# Designing a minibinder for precorrin-2 dehydrogenase

An arginine on a helix of the target, precorrin-2 dehydrogenase from Mammaliicoccus, meets both a long loop and the first helix of a 65-residue minibinder. Every structure and binding outcome here comes from computation rather than experiment.

Target sequence: MYNIQLNIDGCHVVIIGGGKIAYRKYMSLKNENVTIEVISPQFGEAFKVERDKRLKLIKKCYEYGDIEGADIVFITTNSREVNDLVRQHTSSSQLVNHTGDKSQSDFYNMKTFKYKECDISISSAGKDIGQTKAIYRKLQTFLEEEH

Starting binder: GEDDGDYDGYSIWGSSKDQNLFVKLLVEMVKEIDSKNPDKKKIKKLYDKLESFGANMSDYEKYYQ

Backbone model:
Amino acid sequence: MYNIQLNIDGCHVVIIGGGKIAYRKYMSLKNENVTIEVISPQFGEAFKVERDKRLKLIKKCYEYGDIEGADIVFITTNSREVNDLVRQHTSSSQLVNHTGDKSQSDFYNMKTFKYKECDISISSAGKDIGQTKAIYRKLQTFLEEEH
Amino acid sequence: GEDDGDYDGYSIWGSSKDQNLFVKLLVEMVKEIDSKNPDKKKIKKLYDKLESFGANMSDYEKYYQ
Repeated sequence: MYNIQLNIDGCHVVIIGGGKIAYRKYMSLKNENVTIEVISPQFGEAFKVERDKRLKLIKKCYEYGDIEGADIVFITTNSREVNDLVRQHTSSSQLVNHTGDKSQSDFYNMKTFKYKECDISISSAGKDIGQTKAIYRKLQTFLEEEH
Repeated sequence: GEDDGDYDGYSIWGSSKDQNLFVKLLVEMVKEIDSKNPDKKKIKKLYDKLESFGANMSDYEKYYQ
């Protein structure tokens, strides 16, 4: 896995799906200078109460063309068929996270925290989520101790 | 648990349980904001709890001033 930091300022993000996974991806973007569309026939309560001006909720089923303006696409529905169809419709100019199938993703979120001027990111590339979380907690505790 | 395409379990929350709690508190805060006589102290307490998850809550600051 090739590790980078990506400057996404001014990017347009489309999230397909409106459930818990979609909301988690939206929340990972709350501090970023991006515009965000979420396309779904149904939305969880968290989306319905959001007051973020960068966020546009579009209540519909996914259709071809819905991702044409996106720089970044998150595919988050509970339908494997819809998710695979969205992935098929993406272009080589788009960065795609397929939350149901890592083999169809161009990138993954890493467990990241800030410490002073540093971003510290931890990843097992999905090989051991429990170990990743344990290391994250140990590092945070160690760094937050007075040394 | 199934973190559904977050392959290293990343979120601003440590678990699906924490996400559920965050959403419950957010909905509770917005219901108080939209009530006939909003209790600013209750809103501030809920705001502080929500912010403690590491979330950007700046859209809501005006409701407890």

That arginine is Arg24. Each round alters the parent sequence, the best binder so far, and is judged against it. Replaced residues always belong to the binder, and their contact partners to the target.

## The first helix and the long loop

What does V23A do to a valine resting on the target's Tyr23 and Ala46? Predicted binding is reduced, so Val23 stays. Alanine keeps Tyr23 but loses Ala46, and is probably too short to span both.

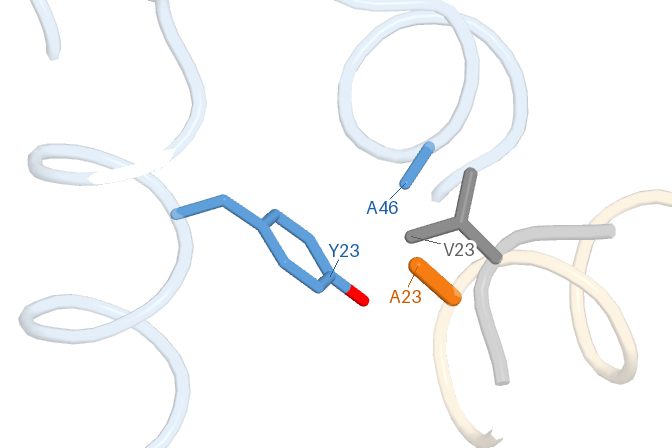
V23A near target Tyr23 and Ala46, with the old side chain gray, the new one orange and target residues blue, as in all close-ups. Only one of the repeated predictions is pictured each time, with dashes for its possible hydrogen bonds; only those that persist from model to model count as bonds in the text.

How does G14E fare, where glycine only grazes Lys133? It is superior by the score and enters the parent sequence. Glu14 hydrogen-bonds to Lys133 through backbone and forms a salt bridge with Arg137, a charge pairing that likely explains the gain.

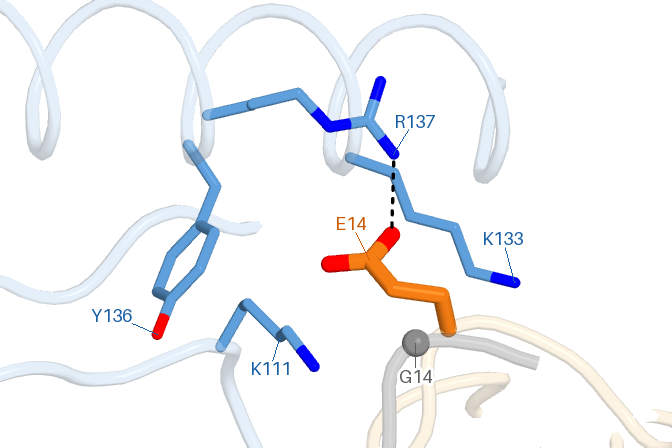
G14E with target Lys111, Lys133, Tyr136 and Arg137.

What follows from D8E, which lengthens an aspartate paired with Lys25 and lying against Tyr108? Predicted binding is essentially unchanged, and Asp8 remains. Glutamate keeps both contacts and adds a hydrogen bond to Asn97, so either acid seems acceptable.

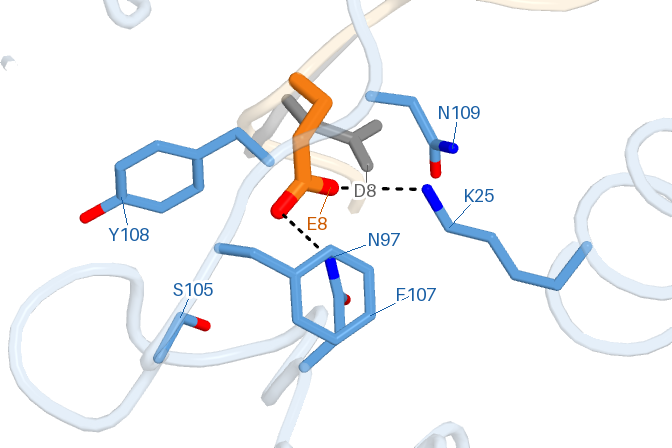
D8E among target residues including Lys25, Asn97 and Tyr108.

What about Y10F+I12L+A55K? Tyr10 lies against Asn109, Met110, Lys111 and Thr132 and hydrogen-bonds to Ser123 and the Ser124 backbone; Ile12 skims Met27 and Lys111, and Ala55 skims Met27. The variant is inferior by the score and is dropped. The pose shifts, leaving Phe10 with faint contacts and Leu12 with no lasting ones, while Lys55 reaches Met27 and Lys30. Losing the tyrosine hydroxyl may matter, but is not tested alone.

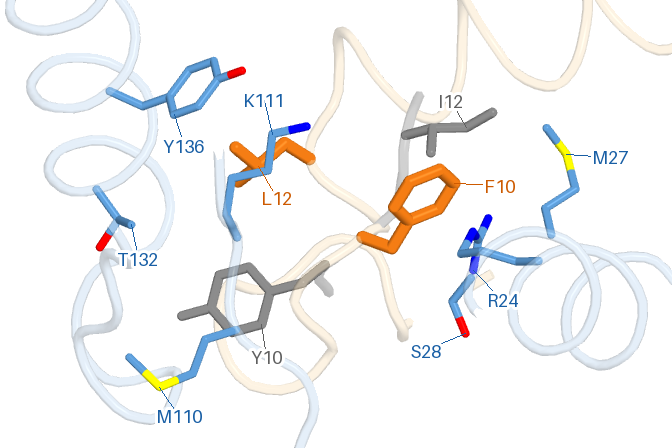
Y10F and I12L near target residues including Arg24, Met110 and Lys111.

How does the binder respond to D8R+G9R+V30P? Asp8 contacts Lys25 and Tyr108, Gly9 brushes Ile129 and Lys133, and Val30 sits on Val49. Predicted binding is greatly reduced, with no reliable placement, and the parent sequence stands. Arginines may be repelled by this basic surface, and proline may disrupt the helix.

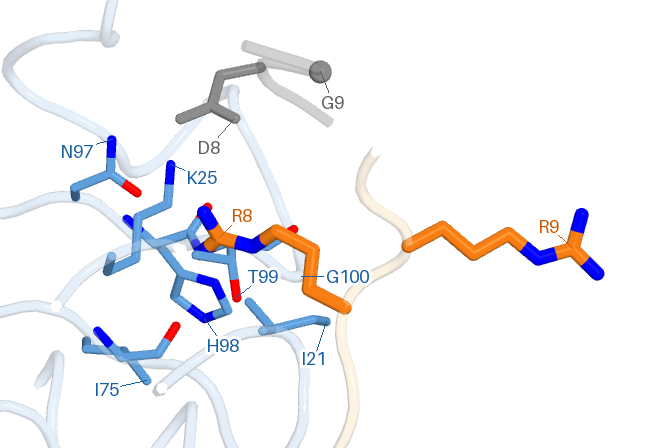
D8R and G9R laid onto the parent's pose, near target residues including Ile21, Lys25 and Thr99.

What happens with G9E, at that same glycine beside Ile129 and Lys133? Predicted binding is improved, and Glu9 is carried forward. It hydrogen-bonds to Ser123, Ser124, Thr132 and the backbone of Ser124 and Ala125, and leans on Ile129. Hydroxyls and backbone amides suit a carboxylate, so it plausibly anchors the loop.

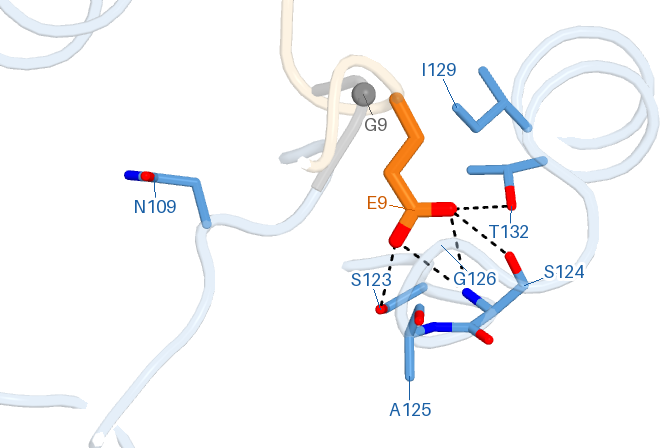
G9E with target residues including Ser123, Ser124, Ala125 and Thr132.

## Around Met27 and Lys30

What comes of W13Y+F22M+D59H? Trp13 covers Tyr23, Arg24 and Met27, and Phe22 also touches Met27. Asp59 pairs with Lys30 and rests on Arg51, close to the like charges of Glu50 and Asp52. The trio is far inferior by the score and is set aside. No dependable pose emerges; weaker aromatic packing or the missing acid could be responsible.

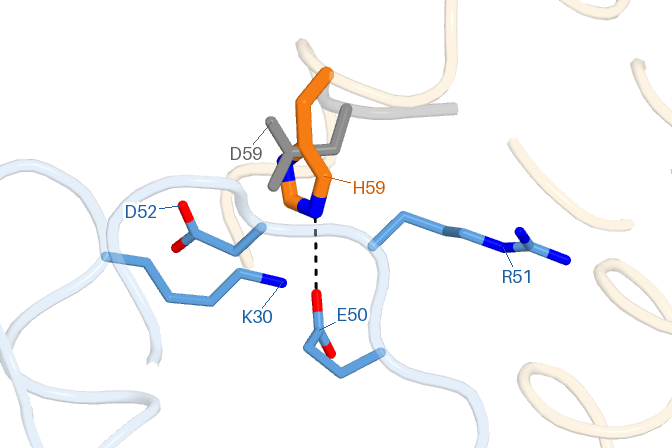
D59H with target Lys30, Glu50, Arg51 and Asp52.

How does F22L alone affect the phenylalanine's position against Met27? Predicted binding is sharply reduced, so Phe22 stays. Leucine still touches Met27, and the binder's loop contacts rearrange, with Asp8 trading Arg24 for Lys25. The local contacts do not explain so large a drop.

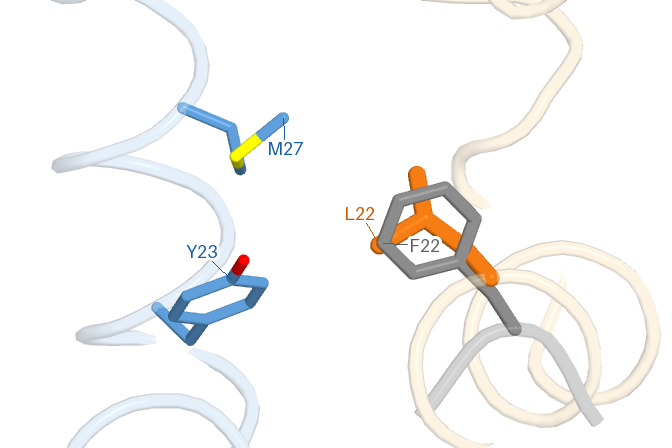
F22L beside target Tyr23 and Met27.

What does D59W make of the aspartate paired with Lys30 near Glu50 and Asp52? It is inferior by the score and is not kept. Tryptophan lies against Lys30, Arg51 and Asp52, but the salt bridge is gone. That pairing seems to outweigh the nearby repulsion.

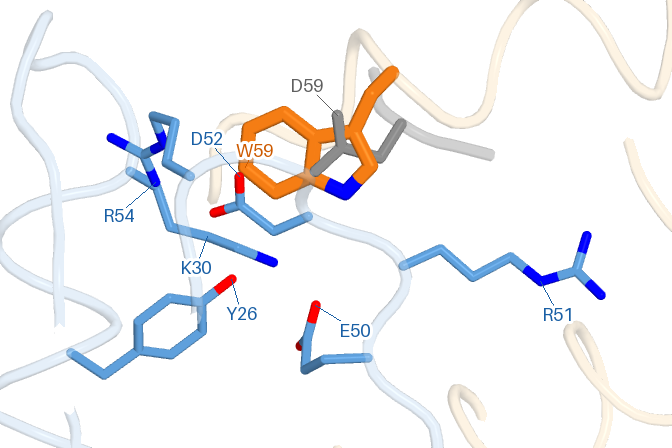
D59W among target residues including Lys30, Arg51 and Asp52.

## From Lys20 to Arg51

What is the effect of N20D+D34E+K36E? Asn20 hydrogen-bonds to Lys20, Asp34 pairs with Arg51, and Lys36 has no lasting partner. Predicted binding is about unchanged, and the parent sequence stays. Asp20 forms a salt bridge with Lys20, Glu34 keeps Arg51, and Glu36 remains unengaged. A new salt bridge need not bring a net gain.

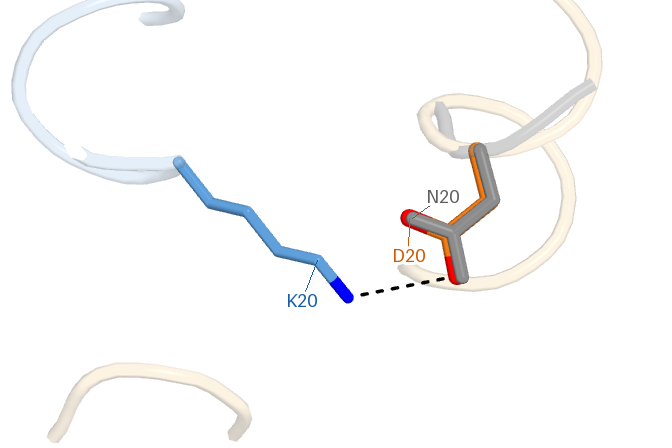
N20D beside target Lys20.

Where does Q19D+V30M+D59Q lead? Gln19 hydrogen-bonds to Arg24 and the Lys20 backbone, Val30 touches Val49, and Asp59 pairs with Lys30. Predicted binding is much reduced, and all three replacements are discarded. The binder cannot be placed with confidence. Shortening residue 19, enlarging residue 30 or neutralizing residue 59 could each contribute.

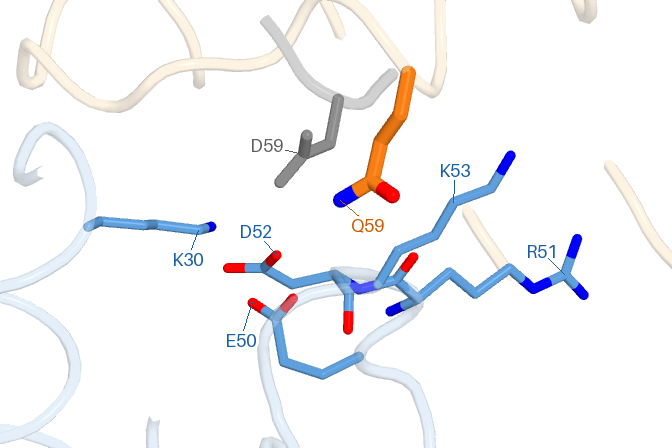
D59Q near target residues including Lys30, Arg51 and Asp52.

## The loop near Thr99 and Lys102

What does Y7K do where tyrosine lies against Lys102? The variant is inferior by the score, so Tyr7 remains. Lysine merely grazes Ile129, and the binder's Asp8 and Tyr10 stop packing on Arg24. A ring probably suits Lys102 better than another positive charge.

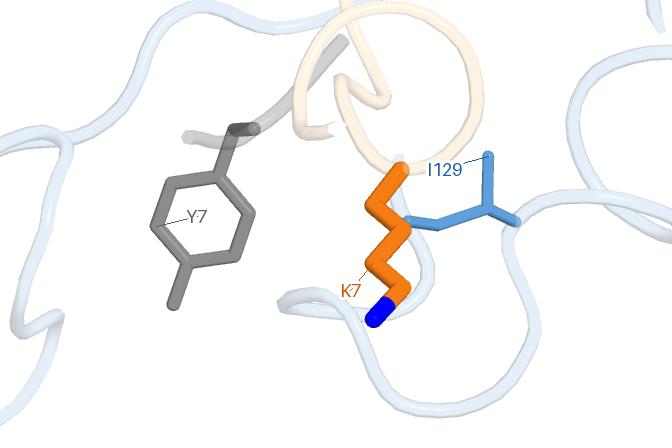
Y7K near target Ile129, with the old binder laid onto the new pose.

How does G5Y+S16Q+N20D compare? Gly5 lightly touches Ile21, Ser16 brushes Lys20, and Asn20 hydrogen-bonds to that lysine. The combination is superior by the score and becomes the parent sequence. Tyr5 makes a backbone-to-backbone hydrogen bond with Thr99, Gln16 hydrogen-bonds to Arg24, and Asp20 pairs with Lys20. These links may steady loop and helix together, but none can be credited individually.

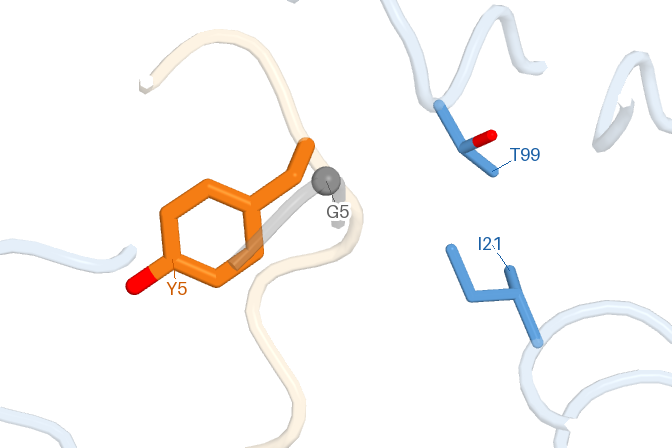
G5Y with target Ile21 and Thr99.

## The Tyr23 patch and the polar contacts

What does F22L do in this parent sequence, where Phe22 touches both Tyr23 and Met27? Predicted binding is again greatly reduced, and phenylalanine stays. This time no trustworthy pose is found. Both leucine results suggest that the ring's size or shape matters beyond simple hydrophobicity.

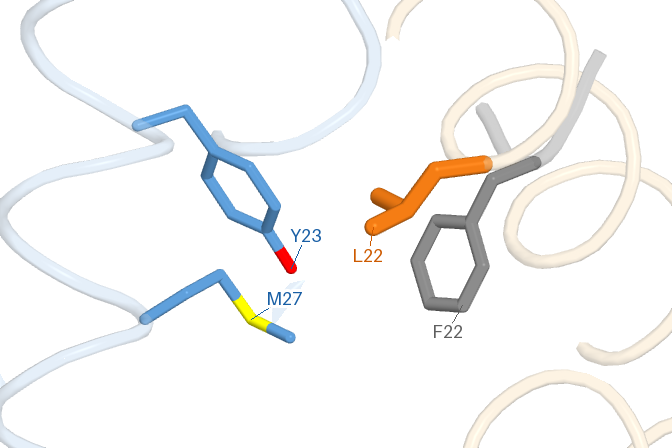
F22L with target Tyr23 and Met27.

What results from E9I+D34S+Y60K? Glu9 bonds to Ser123, Ser124 and Thr132, Asp34 pairs with Arg51, and Tyr60 bonds to Glu50 and the backbone of Val49 and Arg51. The set is far inferior by the score and is dropped. Its placement is uncertain. Isoleucine cannot reproduce glutamate's side-chain hydrogen bonds, though the changes near Arg51 may also hurt.

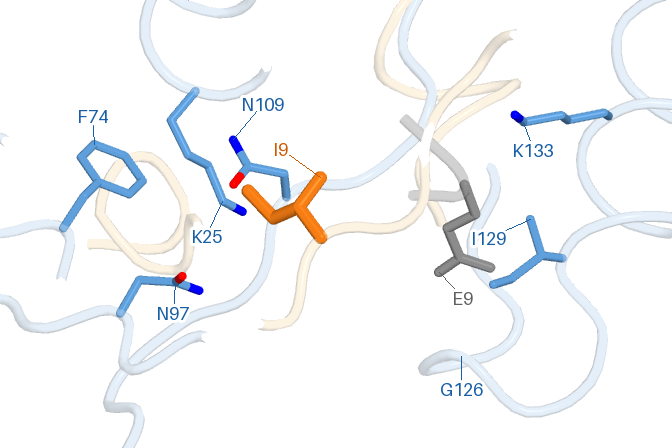
E9I laid onto the parent's pose, near target residues including Gly126, Ile129 and Lys133.

And S11D+D34E+N56D? Ser11 touches Arg24 and has a backbone hydrogen bond with Lys111, Asp34 pairs with Arg51, and Asn56 hydrogen-bonds to Asn31. Predicted binding is strongly reduced, so the parent sequence holds. Asp11 keeps Lys111 but loses Arg24, Glu34 keeps its salt bridge, and Asp56 touches Asn31 without the hydrogen bond. D34E appeared earlier in a neutral combination, which casts more suspicion on the other two.

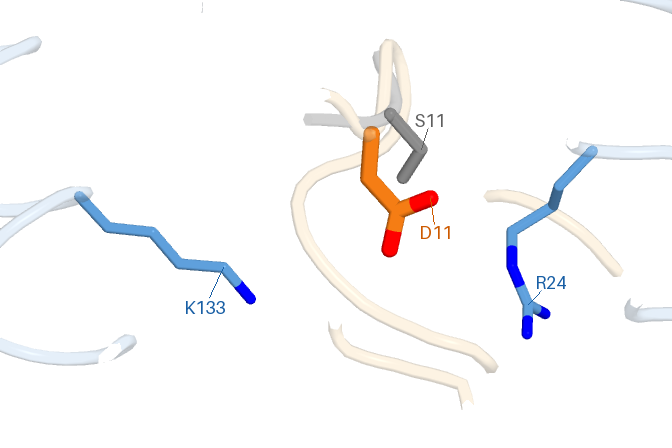
S11D with target Arg24 and Lys133.

## What the target wants

The best design carries G5Y+G9E+G14E+S16Q+N20D and is far superior to the start by the score, with a confidently predicted interface.

Final binder: GEDDYDYDEYSIWESQKDQDLFVKLLVEMVKEIDSKNPDKKKIKKLYDKLESFGANMSDYEKYYQ

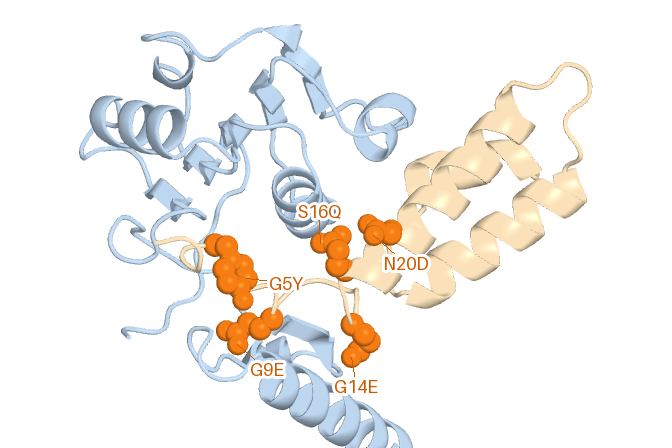
The final complex, with the target pale blue, the binder pale orange and side chains that differ from the start as orange spheres.

The predictions favor well-placed acids in the binder's loop: Glu9 among the target's Ser123, Ser124 and Thr132, and Glu14 facing Arg137. They also favor Tyr7 against Lys102, the Phe22 ring on Tyr23 and Met27, Val23 reaching Ala46, and Asp59 paired with Lys30.

Other binder positions have support only from contacts and combined replacements. Asp8, Tyr10, Ser11, Trp13, Gln16 and Gln19 surround the target's Arg24, Tyr5 meets Thr99 through backbone, and Asp20 faces Lys20. Val30 rests on Val49, while an acid at 34 and Tyr60 engage Arg51.

The predictions argue against positive charges in the loop around positions 7 to 9, smaller side chains at 22 or 23, and giving up the acid at 59. Extra negative charge helps only in the right places.